The target was phosphomannomutase from Rhodobacterales: MFTIEHEFDSTVITLVDEGQVPLQEDVVVNGFEECITVEQYDTRLNQIQKITLSIAQMRDLGAAISLPEGVYSRSDALPSGALTSDTQSSDTQS

The starting minibinder was: SPYYTVYLFPDEGIMILLIQFRRSDSPRYILRKLIRNMERLAERLDPEGARRLRRVIRRVRREGEGLSVDELRIIIREQLREILIIAHRHLRR

Backbone model:
């Protein structure tokens, strides 16, 4: 679940995690004309972590996450004898 | 943008326009509009959600009195997480 706040000069998106425990801390995304910043409180370090993305990087991230199952459900990069790239009928999982 | 706008996305396929106003709008008008919009949201909630949101409404009415536009934006931001969670849990389906 999330909010979008259109400021006069920027956009602020707050992502609030839901679903399976443990929940991640809120993520704050700040949209500027030339870049996007992503911030999250790190409970171990007691400080905010911040990364800066170009508009192109954010677009590529959105595209990568939207790909069918093959992006998240590959067990890994070690193909168990499947060194070919034709693998991806696996359903499921995660 | 000449507008301050807040959307809530409490669940997949659901978008709620909570508030929109111009930099030039009076604080009194903004506060009145915010209260009205939250009351309309409360009408879409189950009874428990409506009770919880009306508690937020009372707090905002009390704390928002006499504030500047910038101070009202801060009050709104401070309530967003709570309003979002109430809507997520209590919107009638």
């Amino acid at each position: 679940m999330f909010t979008i706040e259109h400021e006069f000069d920027s956009t602020v998106i707050t992502l609030v995690d839901e679903g399976q425990v443990p929940l991640q801390e809120d993520v704050v995304v700040n949209g500027f004309e030339e870049c996007i910043t992503v911030e999250q409180y790190d409970t171990r370090l007691n400080q905010i972590q911040k990364i800066t993305l170009s508009i192109a990087q954010m677009r590529d991230l959105g595209a990568a996450i939207s790909l069918p199952e093959g992006v998240y459900s590959r067990s890994d990069a070690l193909p168990s004898g499947a060194l070919t790239s034709d693998t991806q009928s696996s359903d499921t999982q995660s | 943008s000449p507008y301050y706008t807040v959307y809530l996305f409490p669940d997949e396929g659901i978008m709620i326009l909570l508030i929109q106003f111009r930099r030039s709008d009076s604080p009194r008008y903004i506060l009145r509009k915010l209260i009205r919009n939250m009351e309309r949201l409360a009408e879409r909630l189950d009874p428990e959600g409506a009770r919880r949101l009306r508690r937020v409404i009372r707090r905002v009415r009390r704390e928002g009195e006499g504030l500047s536009v910038d101070e009202l934006r801060i009050i709104i931001r401070e309530q967003l997480r709570e309003i979002l969670i109430i809507a997520h849990r209590h919107l009638r389906r």

All structures and outcomes here were computed predictions, not measurements.

The first mutant, P2V with Y7L, was predicted to bind the target about as well as the starting design, which remained the baseline. Tyr7, on the binder's first strand, had made a backbone hydrogen bond to target Ile4 and packed against Ile4 and His6, whereas leucine only grazed target Phe2 and Thr3. Binder position 2 made little contact either way. Binder Ser1 lost its bond to target Phe8, but new bonds from binder Tyr3 and Tyr4 to target Glu5 and His6 may have compensated.

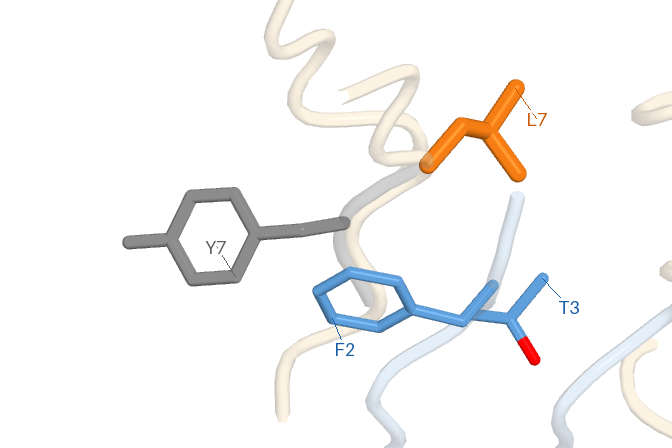
Y7L beside target Phe2 and Thr3, with the old side chain gray, the new one orange and target residues blue. In every panel, a dashed line is a polar contact in that particular model; some don't hold up in repeat predictions, and the text doesn't count them.

After Y4K, R81A and L84Y, predicted affinity was far lower. Binder Tyr4 had hydrogen-bonded to target Glu5. On the binder's third helix, Arg81 had formed a salt bridge with target Asp26, and Leu84 had nestled against target Met1, Phe2, Thr3 and Val16. The mutant could not be placed reliably, so the lost charge pair and crowding by the larger tyrosine were only possible causes.

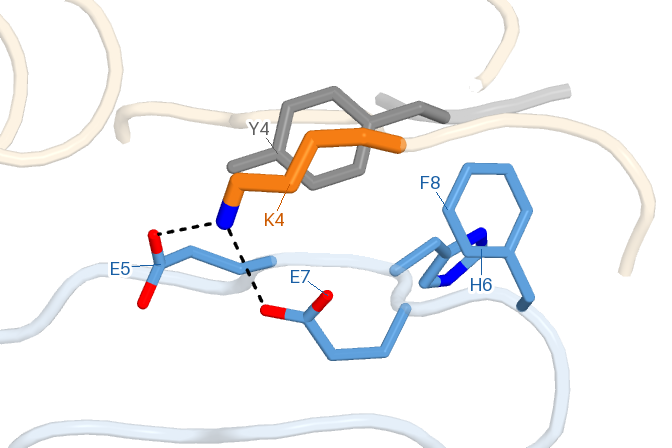
Y4K with target Glu5, His6, Glu7 and Phe8.

Judged against the baseline, the mutant with S1M, F9M and F21I had a far looser modelled hold. Binder Phe9 had bonded to the backbone of target Phe2 and packed against Phe2 and Ile4, while binder Ser1 and, faintly, Phe21 had met target Phe8. No dependable complex emerged. Flexible methionine may have replaced the flat ring poorly, though that edit was not isolated.

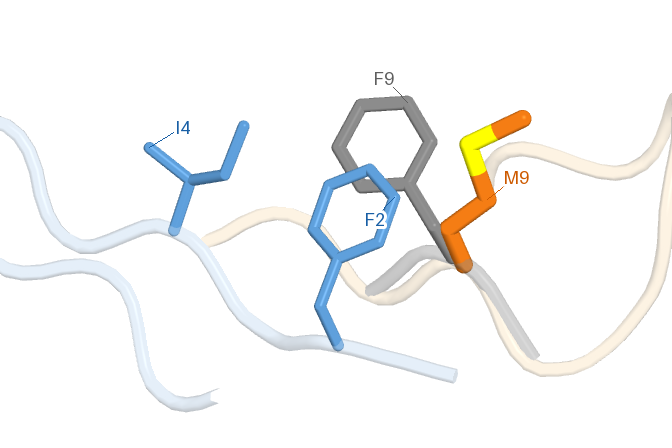
F9M with target Phe2 and Ile4.

What S1E and H88R did, basically, was leave predicted binding as it was, and neither was kept. Near the end of the binder's third helix, arginine preserved the packing of His88 against target Met1 and Glu18, and turned the hydrogen bond with Glu18 into a salt bridge. Binder position 1 lost its backbone bond to target Phe8, which binder Pro2 now leaned on. Gains and losses may have cancelled.

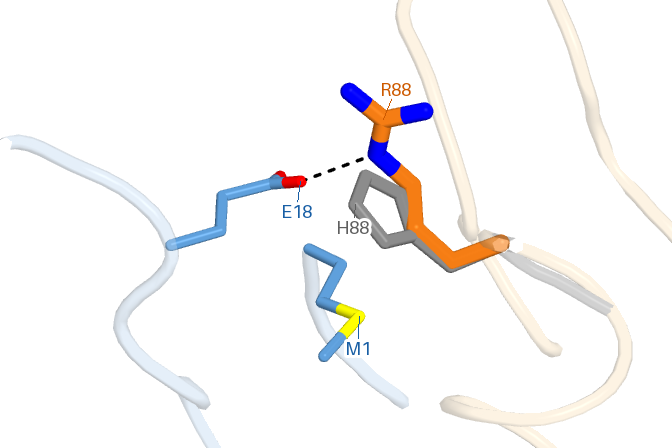
H88R with target Met1 and Glu18.

P10V and R73N together seemed to hurt predicted binding. Binder position 10 only brushed the target as either proline or valine. The clearer change was on the third helix, where Arg73 had formed a salt bridge with target Glu7 and the shorter, neutral asparagine made no lasting contact. Losing that charge pair was the likelier cause.

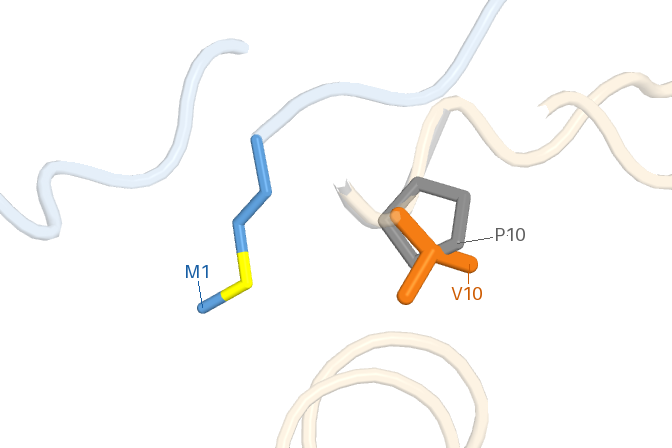
P10V with target Met1.

The mutant with Y4R, Y7S and H88T appeared, in the prediction, to bind about as strongly as the baseline, which stayed. Binder Arg4 formed salt bridges with target Glu5 and Glu7 and still lay against Phe8. Binder Ser7 kept the backbone bond to target Ile4 but lost the ring's packing, and binder Thr88 reached target Met1 but no longer Glu18. Better charge pairing perhaps offset what the smaller side chains gave up.

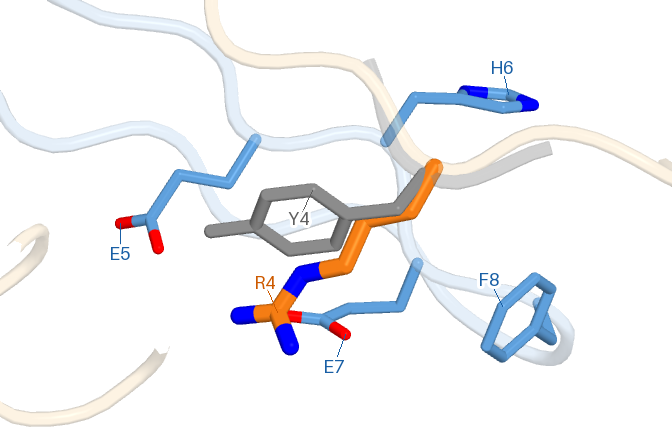
Y4R with target Glu5, His6, Glu7 and Phe8.

The Y4K and R77E mutant was predicted to bind far worse. Arg77, on the binder's third helix, had formed salt bridges with target Glu5 and Glu7, the same acidic pair that binder Tyr4 touched. A glutamate there would be expected to repel both. With no trustworthy placement of the mutant, this remained an inference, and Y4K could have contributed.

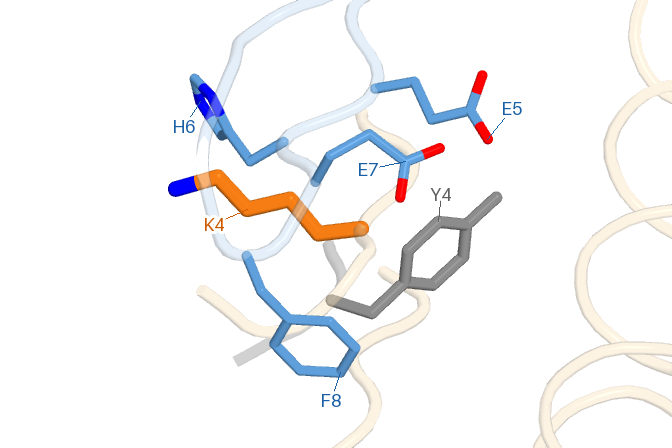
Y4K overlaid on the baseline pose, with target Glu5, His6, Glu7 and Phe8.

After Y4F and L8M, computed affinity was far lower. Both first-strand edits looked mild, but phenylalanine lacks the hydroxyl that probably bonded binder Tyr4 to target Glu5, and methionine is more flexible than the leucine that had rested on target Thr3. No convincing complex was found, and the old contacts did not fully explain so large a loss.

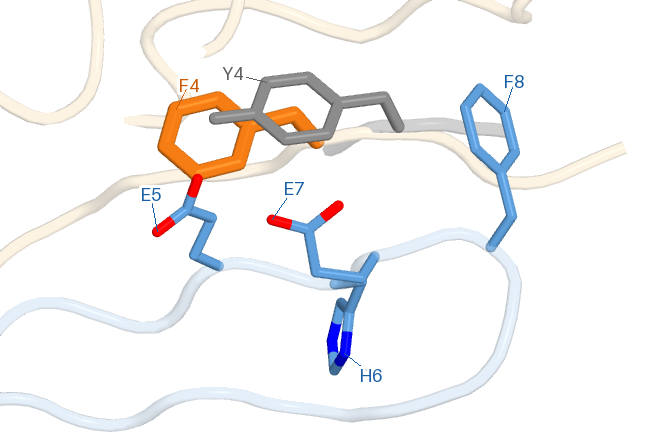
Y4F overlaid on the baseline pose, with target Glu5, His6, Glu7 and Phe8.

Compared with the baseline, the V6D and R23K mutant had a far looser predicted grip. Binder Val6 had lightly touched target Ile4 and Glu5, and Arg23, in a binder loop, had lain against target Phe8. The mutant's position was uncertain. Aspartate suits strands poorly and would have brought negative charge near target Glu5, while lysine lacks arginine's flat end for covering a ring.

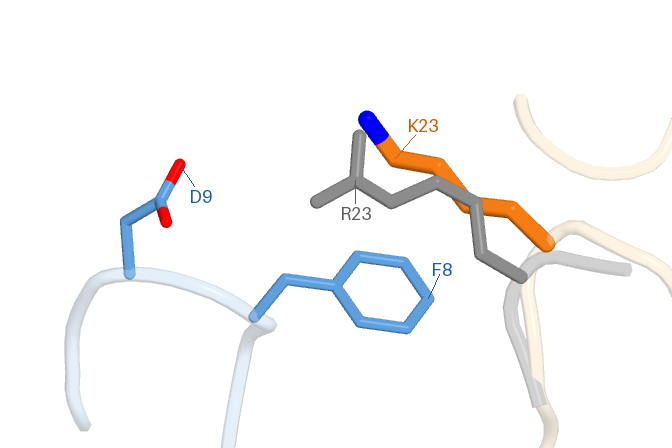
R23K overlaid on the baseline pose, with target Phe8 and Asp9.

What V6A and F9Y did was boost predicted binding, and this mutant became the baseline. Binder Tyr9 kept the backbone bond to target Phe2 and the packing against Phe2 and Ile4, while binder Ala6 touched as lightly as valine had. Binder Leu80 gained contact with target Thr3 as binder Leu8 lost it, and binder Tyr7 came off target His6. The interface may have settled differently, but the contacts did not show which edit helped.

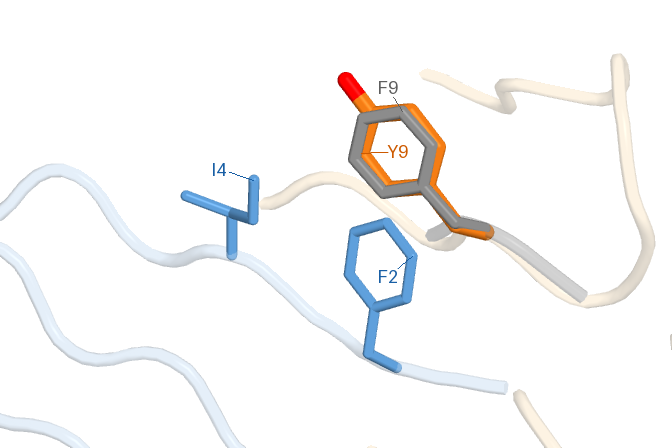
F9Y with target Phe2 and Ile4.

L41A, E65R and R77H seemed to help modelled binding, and all three were carried into the new baseline. Only binder position 77 contacted the target steadily. Arginine had packed against target Glu5 and Val12 and formed a salt bridge with Glu5, whereas histidine packed against Glu5 and hydrogen-bonded to it. A compact polar ring may have fitted better, although the edits in the first helix and a loop could have acted indirectly.

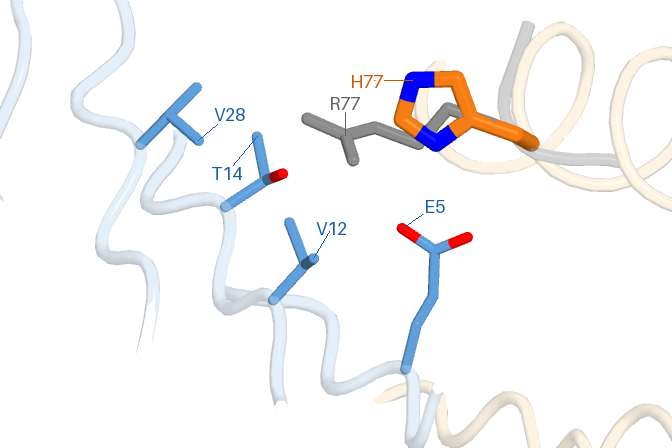
R77H with target Glu5, Val12, Thr14 and Val28.

It seemed from the prediction that the L17Q and R28E mutant bound about as strongly as the baseline, so it was not kept. Neither position, on the binder's second strand and first helix respectively, engaged the target before or after. That fitted the outcome, although binder Thr5 did lose its packing against target His6.

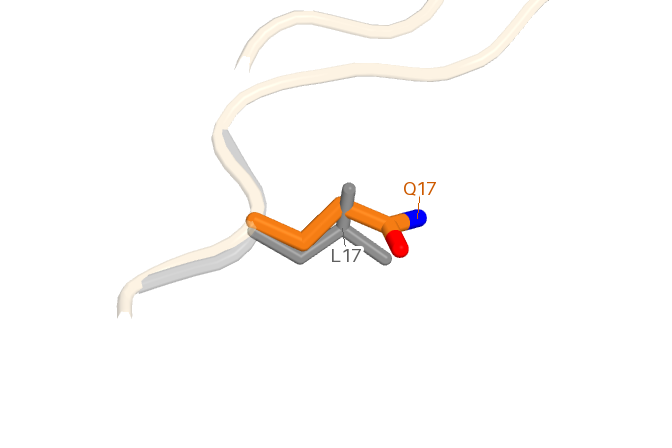
L17Q, with no target residue close enough to draw.

The mutant carrying L8M, Y9R and L84Q was expected to bind far worse. Binder Leu8 had touched target Thr3, while binder Tyr9 and Leu84 had between them covered target Met1, Phe2, Thr3, Ile4 and Val16. No reliable binding mode remained. Putting charged and polar groups against this largely hydrophobic surface was a plausible cause, since burying them means stripping away their water.

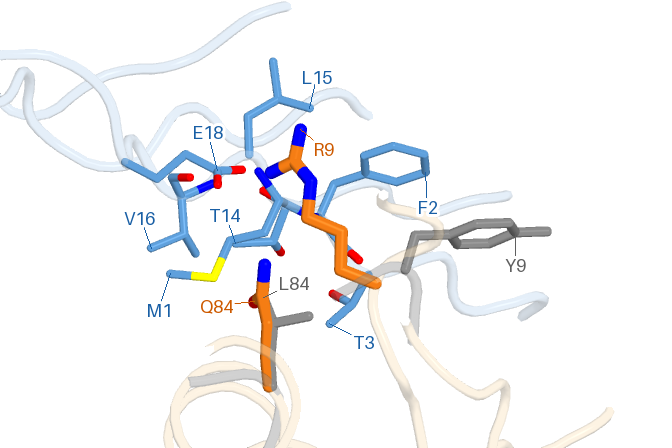
L84Q and Y9R overlaid on the baseline pose, with target residues including Met1, Phe2, Thr3 and Val16.

After G13N, M38L and A87L, predicted affinity was far lower. These binder positions, in a loop, the first helix and the third helix, had made no steady contact with the target, yet the mutant could not be placed with confidence. The contacts did not explain this, though a change in the binder's own fold was possible.

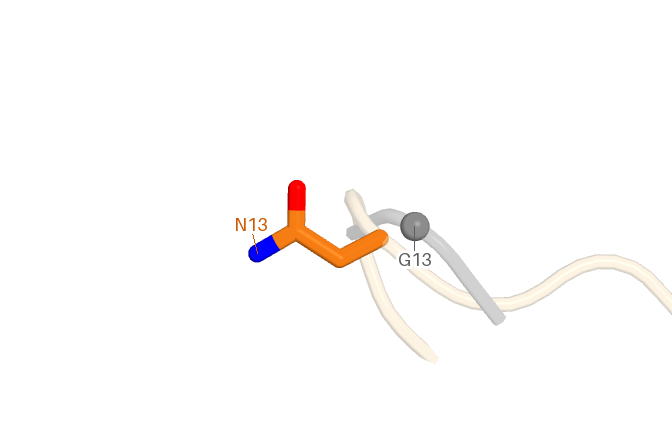
G13N overlaid on the baseline pose, with no target residue close enough to draw.

Set against the baseline, the S1T and R81Y mutant had a looser computed hold. Binder Tyr81 still packed against target Val16 and Asp26, but offered Asp26 a neutral hydrogen bond in place of arginine's salt bridge. Binder Thr1 also lost the backbone bond that serine had made to target Phe8. Either loss could have accounted for the decline.

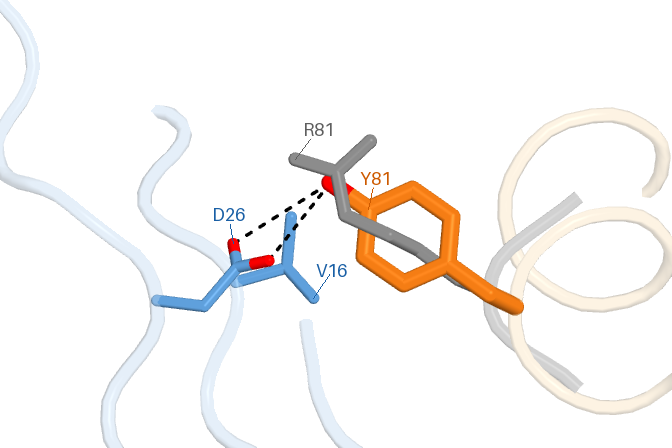
R81Y with target Val16 and Asp26.

What I16T and M38L did was sharply reduce predicted binding. Neither position, on the binder's second strand and first helix, touched the target steadily before or after. However, binder Leu80 came away from target Thr3, and binder Ile85 from target Met1, suggesting that altered internal packing had shifted the third helix. M38L had now appeared in two large declines, but never alone.

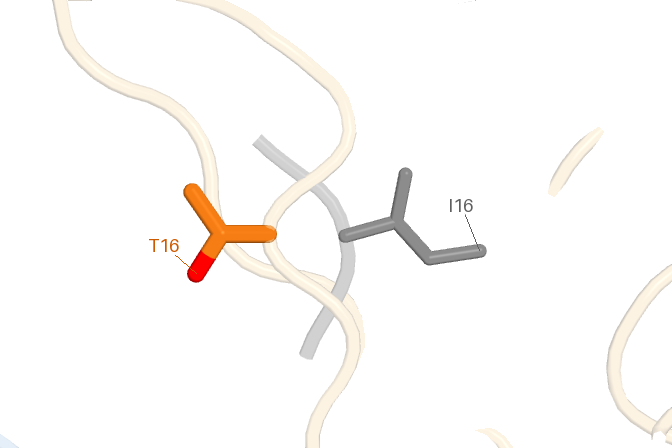
I16T, with no target residue close enough to draw.

Y3K and Y7F seemed to hurt predicted binding greatly. Binder Tyr3 had only skimmed target His6, Glu7 and Phe8. Binder Tyr7 had held target Ile4 through a backbone bond and packing, both of which phenylalanine could in principle supply. No well-defined complex emerged, and the contacts left this unexplained, especially as earlier mutants had tolerated leucine and serine at position 7.

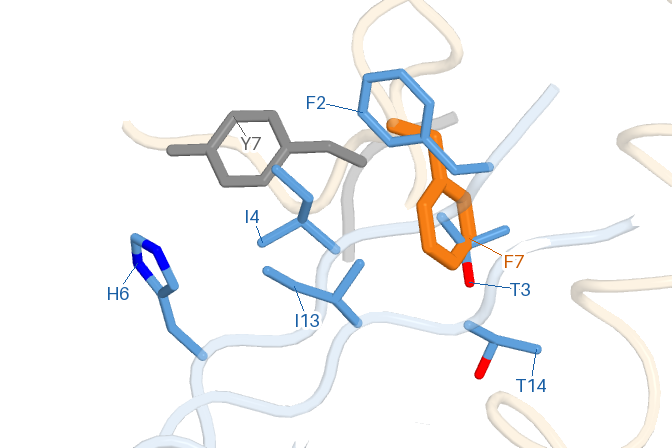
Y7F overlaid on the baseline pose, with target residues including Phe2, Thr3, Ile4 and His6.

The Y9S and R81P mutant appeared, as modelled, to bind far less strongly than the baseline. Serine removed the binder ring that had covered target Phe2 and Ile4. Proline removed the charge that had paired with target Asp26 and, lacking a backbone amide hydrogen, may have distorted the third helix. The mutant's placement was too uncertain to read new contacts.

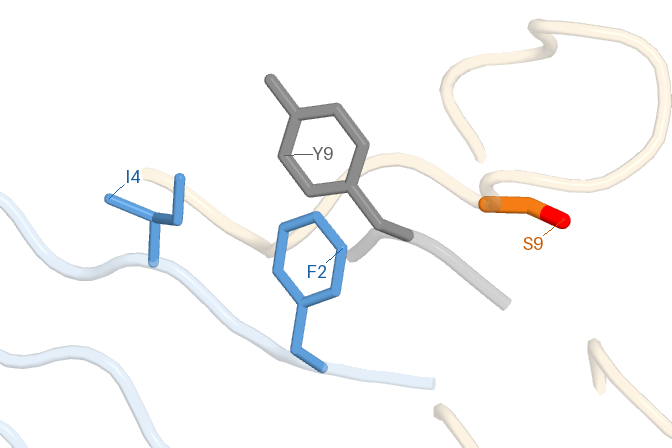
Y9S overlaid on the baseline pose, with target Phe2 and Ile4.

The best design carried V6A, F9Y, L41A, E65R and R77H. Its interface was modelled with confidence, and it was predicted to bind far better than the start.

Its sequence was: SPYYTAYLYPDEGIMILLIQFRRSDSPRYILRKLIRNMERAAERLDPEGARRLRRVIRRVRREGRGLSVDELRIIIHEQLREILIIAHRHLRR

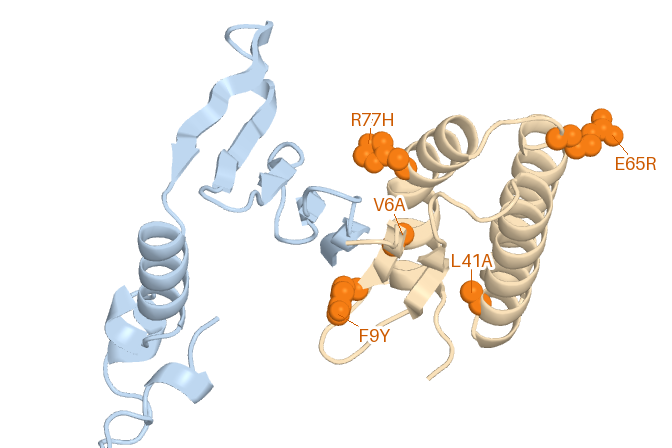
The final complex, with the target pale blue, the binder pale orange and side chains that differ from the start as orange spheres.

Overall, the predictions favored a binder whose first strand paired with the target's N-terminal strand, through backbone bonds from binder positions 5, 7 and 9 to target His6, Ile4 and Phe2. On the hydrophobic surface formed by target Met1, Phe2, Ile4 and Val16, they favored an aromatic ring at binder position 9 and leucine at 84, supported by binder Leu8, Leu80 and Ile85.

The target's acidic residues were best met by positive charges or hydrogen-bond donors: binder Arg73 for target Glu7, Arg81 for target Asp26, His77 for target Glu5, and histidine or arginine at 88 for target Glu18. Binder position 4 accommodated tyrosine or arginine, while mutants with lysine or phenylalanine there fared badly.

The predictions argued against acidic side chains near target Glu5 and Glu7, nonaromatic residues at binder position 9, polar or bulkier ones at 84, and proline in the third helix. They also urged caution at binder positions away from the interface, such as 16 and 38. Because every mutant combined edits, each of these single-position preferences remained an inference.